# Mutating a minibinder against a helix-turn-helix transcriptional regulator

The target is a helix-turn-helix transcriptional regulator from Hyphomicrobiales.

Target sequence: MASDQEKFEKQERAKRLKAARETAGISGPKGVVSASDGQINENVYKGHESGRNGFSVSDGRVYADLFDVSLEWLYLGEGSPTKSKPIARKAKGETEVKELLRQIEGLPEAAIEPLWGLVTFYLPKGDDQSEDSPSRDQSEPASLHRV

Starting minibinder: SRRERRRALEILLQIFRRVYRIVLRRYERLAASAAAGGHMSPGRVAFMLAMMEDDLEHLEEIIRALEREIAELEQ

Backbone model:
Amino acid sequence: MASDQEKFEKQERAKRLKAARETAGISGPKGVVSASDGQINENVYKGHESGRNGFSVSDGRVYADLFDVSLEWLYLGEGSPTKSKPIARKAKGETEVKELLRQIEGLPEAAIEPLWGLVTFYLPKGDDQSEDSPSRDQSEPASLHRV
Amino acid sequence: SRRERRRALEILLQIFRRVYRIVLRRYERLAASAAAGGHMSPGRVAFMLAMMEDDLEHLEEIIRALEREIAELEQ
Repeated sequence: MASDQEKFEKQERAKRLKAARETAGISGPKGVVSASDGQINENVYKGHESGRNGFSVSDGRVYADLFDVSLEWLYLGEGSPTKSKPIARKAKGETEVKELLRQIEGLPEAAIEPLWGLVTFYLPKGDDQSEDSPSRDQSEPASLHRV
Repeated sequence: SRRERRRALEILLQIFRRVYRIVLRRYERLAASAAAGGHMSPGRVAFMLAMMEDDLEHLEEIIRALEREIAELEQ
């Protein structure tokens, strides 16, 4: 038996899903199917947006990417609904890395952007966290190779 | 060129292996903190662990794909 809090959270999650779709300019469930290239089933989406059925974190990840909203906000209601805007933040080598990834057999096209996102999130160039990077000052000039 | 491509893929493999280790360490720390009775919301911990598990799975797949591609270029 779900608690009143759990029912409330499911309903609020569905409201945020609908708001995210509307802010993304997608007019309805058929638009969601089209925008996802058929990855999302129309009837399943209707159940999620209406609050009739709860959606999983895995489903939420798909919706958050499609509508360009924060998954934490969409699923938990925490933080801002907008991601930090990725205003063409081109990391050095992004185009080259993505081209290499596209040539790998068995790697779906849809996986490329998320994999690049993991690289930039965990290894950001401008992040001065100085985790164990500098093992020996510049014993290897890997940071300044011409590429 | 084939040698240039192989070298580029090897660099990329090292990058993804490094990311994999970072994610795995953070995952293990969070799981250990949760088992010790941390004060984080159980729902938030489960969400974060599920996210990291999904990330680790994708990282394993790209690492394996890169290893295969590099091995094929060495033939």

All the structures and outcomes that follow come from computer modelling, so they are predictions that no experiment has checked.

1. We begin with V19F+I22R+F47Y, which ranks far worse than the starting design. In the binder's first helix, Val19 lies against the target's Val119, Tyr122 and Leu123, and Ile22 also touches Tyr122. In its second helix, Phe47 sits among the target's Val57, Leu71, Tyr75 and Leu76. The mutations bring bulk, a charge and a hydroxyl to these largely nonpolar contacts, and the model can no longer place the binder reliably. Any of the three could be responsible.

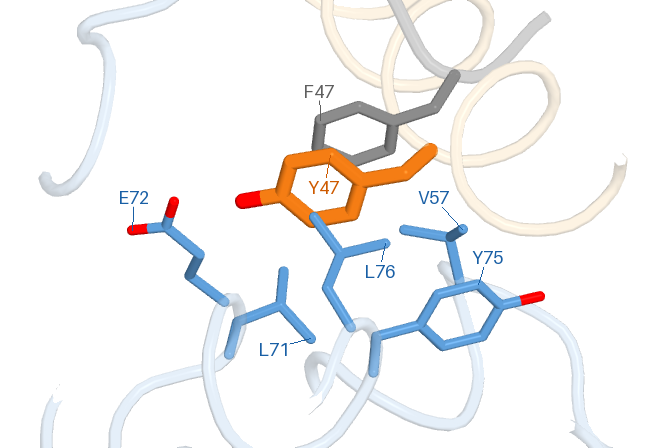
F47Y beside target Val57, Leu71, Tyr75 and Leu76, with the old side chain gray, the new one orange and target residues blue. Each close-up shows one of several predicted models, with close polar atoms joined by dashes; a bond that most other predictions lack is treated as absent in the text.

2. With L9F+L59F, predicted binding is essentially unchanged. Phe9 keeps leucine's contact with target Leu100, while Phe59, in the second helix, reaches beyond target Leu118 to Leu115 and Tyr122. Binder Asp55 gains a hydrogen bond to Tyr122, but binder Ile15 and Arg26 lose their contacts. The gains and losses may simply cancel, and we keep the starting design.

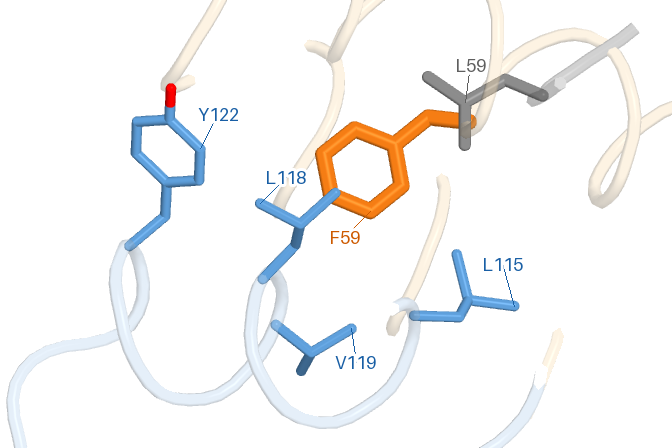
L59F with target Leu115, Leu118, Val119 and Tyr122.

3. R26E+E69L is predicted to diminish binding. Binder Arg26 rests against target Tyr122, which the shorter, negatively charged glutamate hardly reaches. In the second helix, Glu69 only brushes target residues 103 to 105, and leucine finds no lasting partner there. The binder shifts, and its Leu12, Phe16 and Val19 each lose a contact. Arginine's long side chain may suit the tyrosine ring better, though we cannot separate the two mutations.

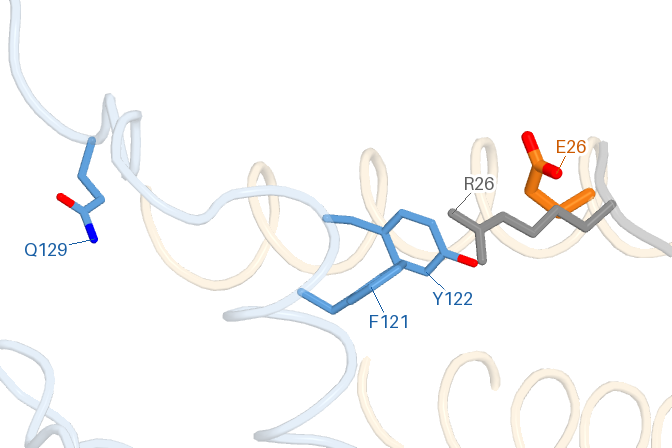
R26E with target Phe121, Tyr122 and Gln129.

4. For V19A+L66Q, the predicted effect is strongly negative. Alanine trims the valine that touches the target's Val119, Tyr122 and Leu123, and glutamine puts a polar amide where the second helix meets target Ile104. No dependable binding arrangement emerges, plausibly because both helices give up hydrophobic contact at once.

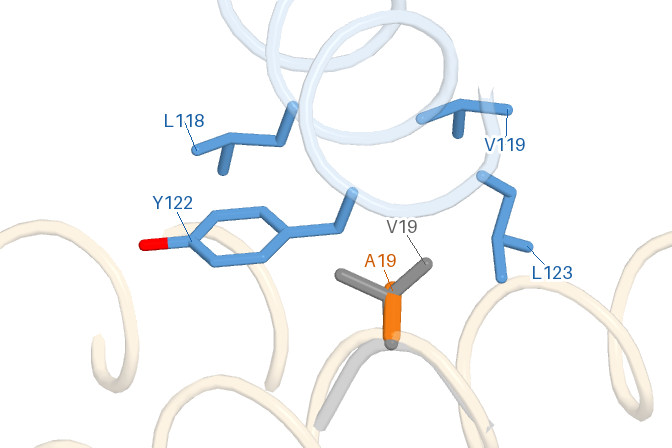
V19A with target Leu118, Val119, Tyr122 and Leu123.

5. Next comes F16H+F47L, and the modelled interface deteriorates severely. Binder Phe16 lies against the target's Leu101, Leu115 and Val119, an oily setting for a smaller, polar histidine. Leucine at 47 stays hydrophobic but has less surface to offer the patch around target Tyr75. The binder's position again becomes uncertain, suggesting that at least one of these phenylalanines is an anchor.

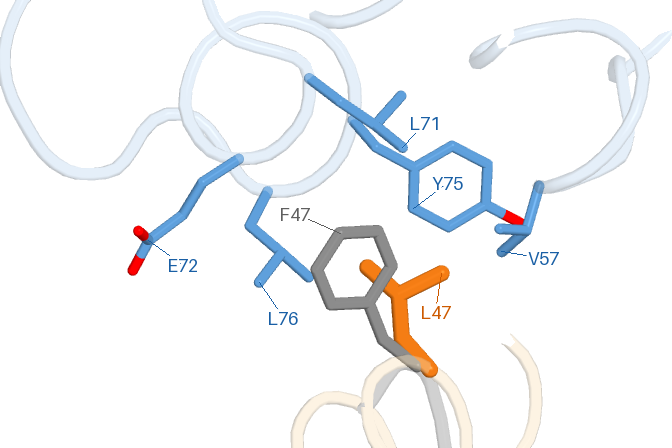
F47L with target Val57, Leu71, Tyr75 and Leu76.

6. L9F+Q14S scores above the starting design. Phe9, early in the first helix, now spans target Leu100 and Ile104, where leucine reached only Leu100. Position 14 makes no lasting target contact as either residue. The binder moves, losing the hydrogen bond from its Arg5 to target Gln103, while its Glu69 settles against Ile104 and hydrogen-bonds to the backbone of target Glu105. The broader ring is a tempting explanation, but L9F was also in design 2, which brought no gain. Both mutations carry forward in the current lead.

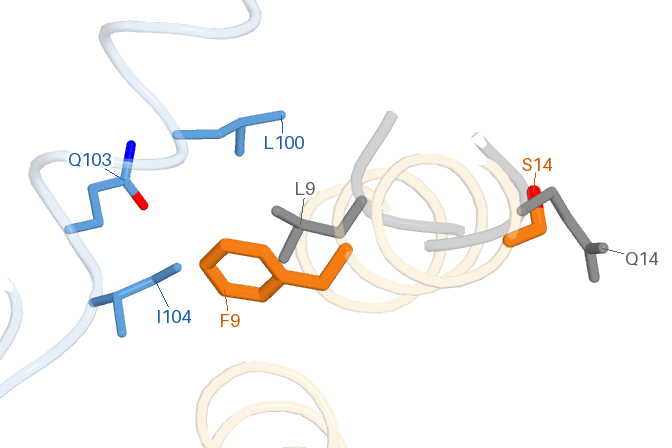
L9F+Q14S with target Leu100, Gln103 and Ile104.

7. V23A+D54S+A65K is predicted to boost binding further. Ala23 still touches target Tyr122, as valine did. In the second helix, Asp54 had a salt bridge to target Arg61 and a hydrogen bond to Ser58; serine keeps just a hydrogen bond to Arg61. Ala65 only grazed target Ile104, whereas lysine lies along Ile104 and Leu107 and hydrogen-bonds to the backbone of Gly106. A long chain with a charged tip seems well suited to this loop, although the credit belongs to the set. Binder Asp55 also gains a hydrogen bond to Tyr122, and all three mutations join the current lead.

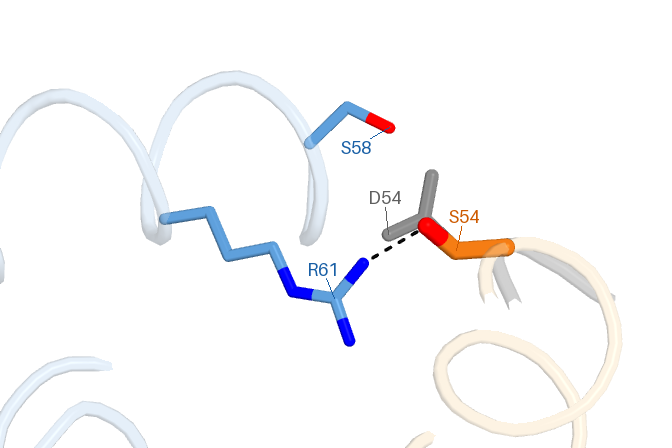
D54S with target Ser58 and Arg61.

8. R18N+A23I falls far below the current lead. In the first helix, Arg18 lies against target Leu123, and the shorter asparagine nearly loses that contact. Ile23 still meets target Tyr122, but the binder shifts and the bond from its Asp55 to that tyrosine disappears. Lost reach at 18 or crowding at 23 could be the cause.

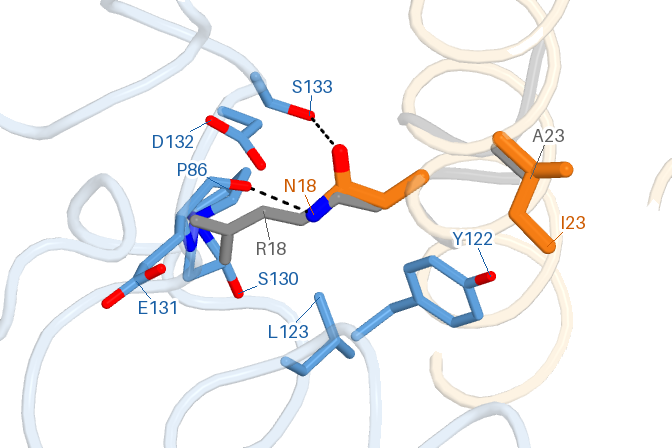
R18N+A23I with nearby target residues, including Tyr122 and Leu123.

9. With L12W+R26Y, the design ranks much worse. Binder Leu12 fits against the target's Val97, Leu100 and Leu101. Tryptophan gives up Leu101 and reaches Trp116 and Val119, while Tyr26 keeps the contact with target Tyr122. The binder is displaced: its Ile15 leaves Val119, and its Asp55 and Lys65 lose their hydrogen bonds to Tyr122 and Gly106. A large ring can apparently find new partners while pushing its neighbours away from theirs.

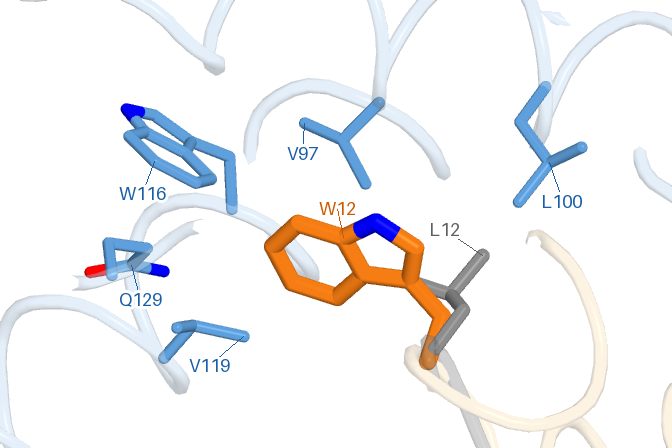
L12W with target Val97, Leu100, Trp116 and Val119.

10. The predicted effect of F9W+R26H is negative. Tryptophan retains target Ile104 but trades Leu100 for the more polar Gln103, and binder Glu69 no longer rests on Ile104. Histidine, like arginine, touches target Tyr122. The visible losses cluster around position 9, hinting that phenylalanine is the better size, but the histidine may contribute too.

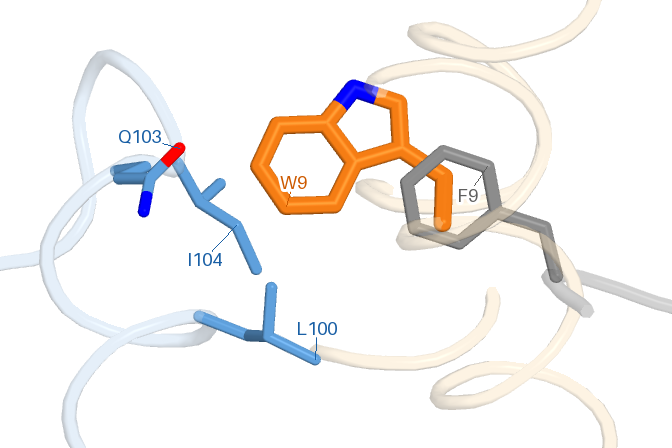
F9W with target Leu100, Gln103 and Ile104.

11. R5Y+D55V is predicted to diminish binding greatly. Binder Arg5 is by now only skimming target Gln103, and tyrosine makes no stable contact. Asp55 has more to lose: it forms a salt bridge with target Arg61, touches Leu118 and hydrogen-bonds to Tyr122. Valine can supply neither polar interaction. The binder adopts a different orientation, with Val55 beside target Glu96, which suggests that the aspartate helps set its position.

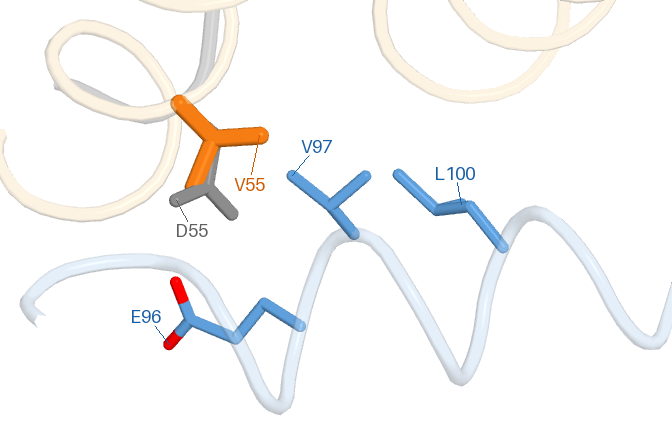
D55V with target Glu96, Val97 and Leu100.

12. Under A23I+F47M, the modelled interface deteriorates. Ile23 keeps the contact with target Tyr122, but the flexible methionine holds none of Phe47's partners around target Leu71 and Tyr75. As the binder shifts, its Arg5 regains the bond to target Gln103, but its Arg44 and Asp55 lose salt bridges to target Glu78 and Arg61. The vacated patch points to the missing ring, although A23I was also part of the decline in design 8.

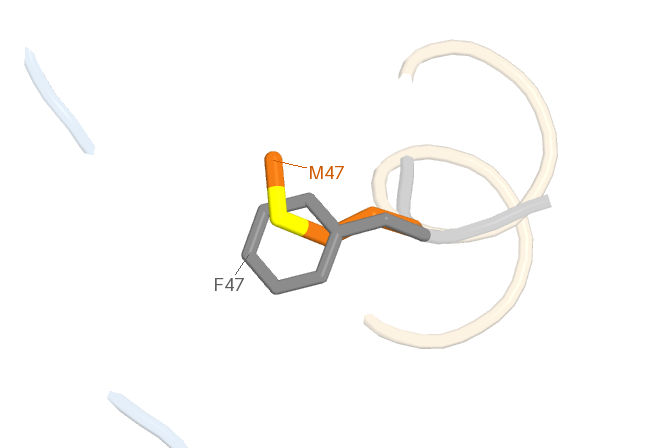
F47M, drawn without target residues.

13. I22G+R26A scores below the current lead. Both original side chains touch target Tyr122; glycine scarcely does, and alanine has no consistent partner. Further back along the first helix, binder Ala8 and Phe9 lose target Leu100, and Leu12 loses Val97. Uncovering the tyrosine may loosen the whole helix, and glycine also tends to destabilize helices.

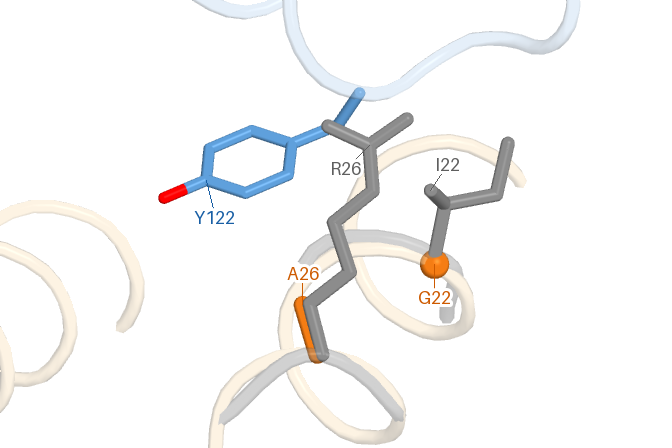
I22G+R26A with target Tyr122.

14. With I15L+I62V, the modelled interface improves. Leu15 touches target Val119 just as isoleucine did. In the second helix, the smaller Val62 keeps target Leu115 but gives up Leu101 and Leu107. New contacts appear near the target's C-terminus, where binder Arg26 meets Gln138 and binder Met48 meets Glu140 and Pro141. The contacts at the mutated sites do not explain the gain. Both mutations enter the current lead.

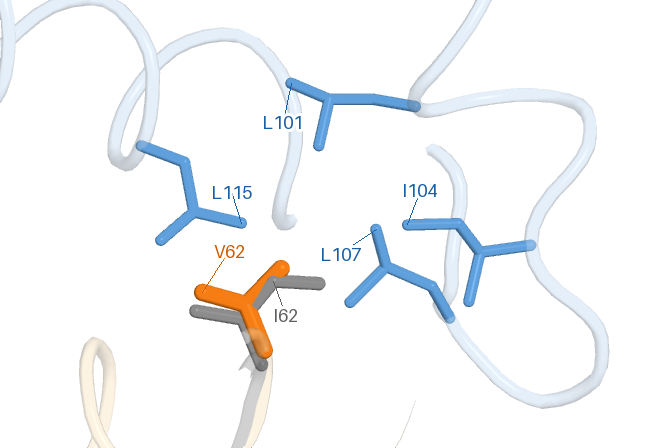
I62V with target Leu101, Ile104, Leu107 and Leu115.

15. S33D+G43A ranks level with the current lead. Position 33, late in the first helix, stays clear of the target as serine or aspartate. Position 43, early in the second, only grazes target Leu76 with or without a methyl group. These sites appear too peripheral for such changes to matter, and neither mutation is kept.

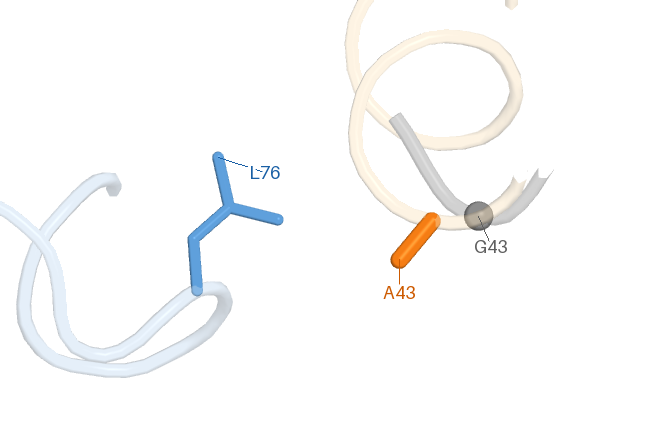
G43A with target Leu76.

16. For A46E+M51E, the predicted effect is about neutral. In the second helix, Ala46 had no regular partner, and glutamate adds a hydrogen bond to target Tyr75. Glu51 exchanges methionine's contacts with the target's Val57, Leu71, Pro141 and Ser143 for a salt bridge to Arg61. Binder Pro42 and Gly43 pick up target Glu6 and Glu9, while the contacts with target Gln138 and Glu140 go. Polar gains seem to offset lost packing, and the current lead stands.

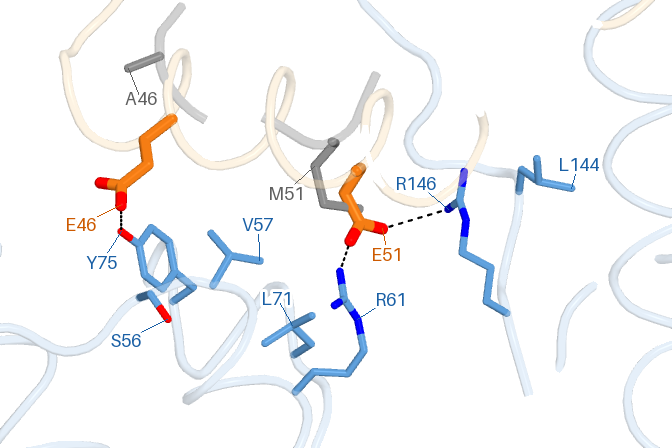
A46E+M51E with nearby target residues, including Val57, Arg61, Leu71 and Tyr75.

The best overall is design 14, carrying L9F+Q14S+I15L+V23A+D54S+I62V+A65K. It ranks far better than the starting design, and its interface is predicted with confidence.

Final minibinder: SRRERRRAFEILLSLFRRVYRIALRRYERLAASAAAGGHMSPGRVAFMLAMMESDLEHLEEVIRKLEREIAELEQ

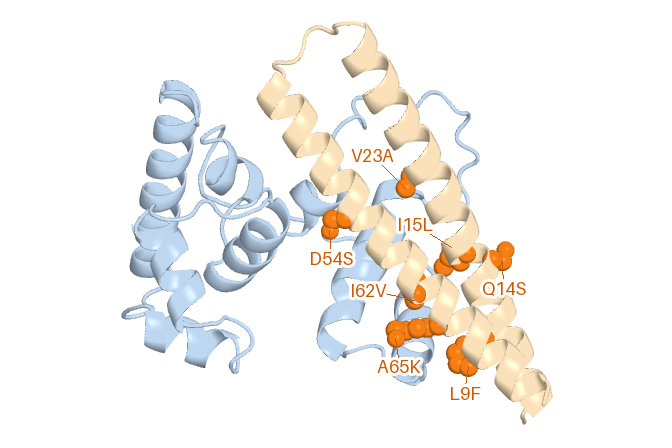
The whole final complex, with the target pale blue, the binder pale orange and the side chains that differ from the start as orange spheres.

So what does this target want? Every mutation came with others, so the preferences at single positions are inferences. On the binder's first helix, the predictions favor a hydrophobic face of well-matched sizes: Phe9 and Leu12 around target Leu100, Leu15 and Phe16 at target Val119, and Val19 and Ile22 at target Tyr122. Long arginines at 18 and 26 cover the target's Leu123 and Tyr122, while alanine suffices at 23.

On the second helix, they favor Phe47 in the patch formed by the target's Val57, Leu71, Tyr75 and Leu76, and aliphatic residues at 59, 62 and 66, though phenylalanine is tolerated at 59. Polar partners complete the fit: binder Asp55 and Ser54 for target Arg61, binder Arg44 for target Glu72 and Glu78, and binder Lys65 and Glu69 for the backbone of the loop after target Ile104.

The predictions argue against tryptophan at 9 or 12, polar residues at 16 or 66, resizing Val19, isoleucine at 23, stripping the side chains around target Tyr122, and replacing Phe47 or Asp55. They favor preserving the fit of both helices together over adding contacts at any single site.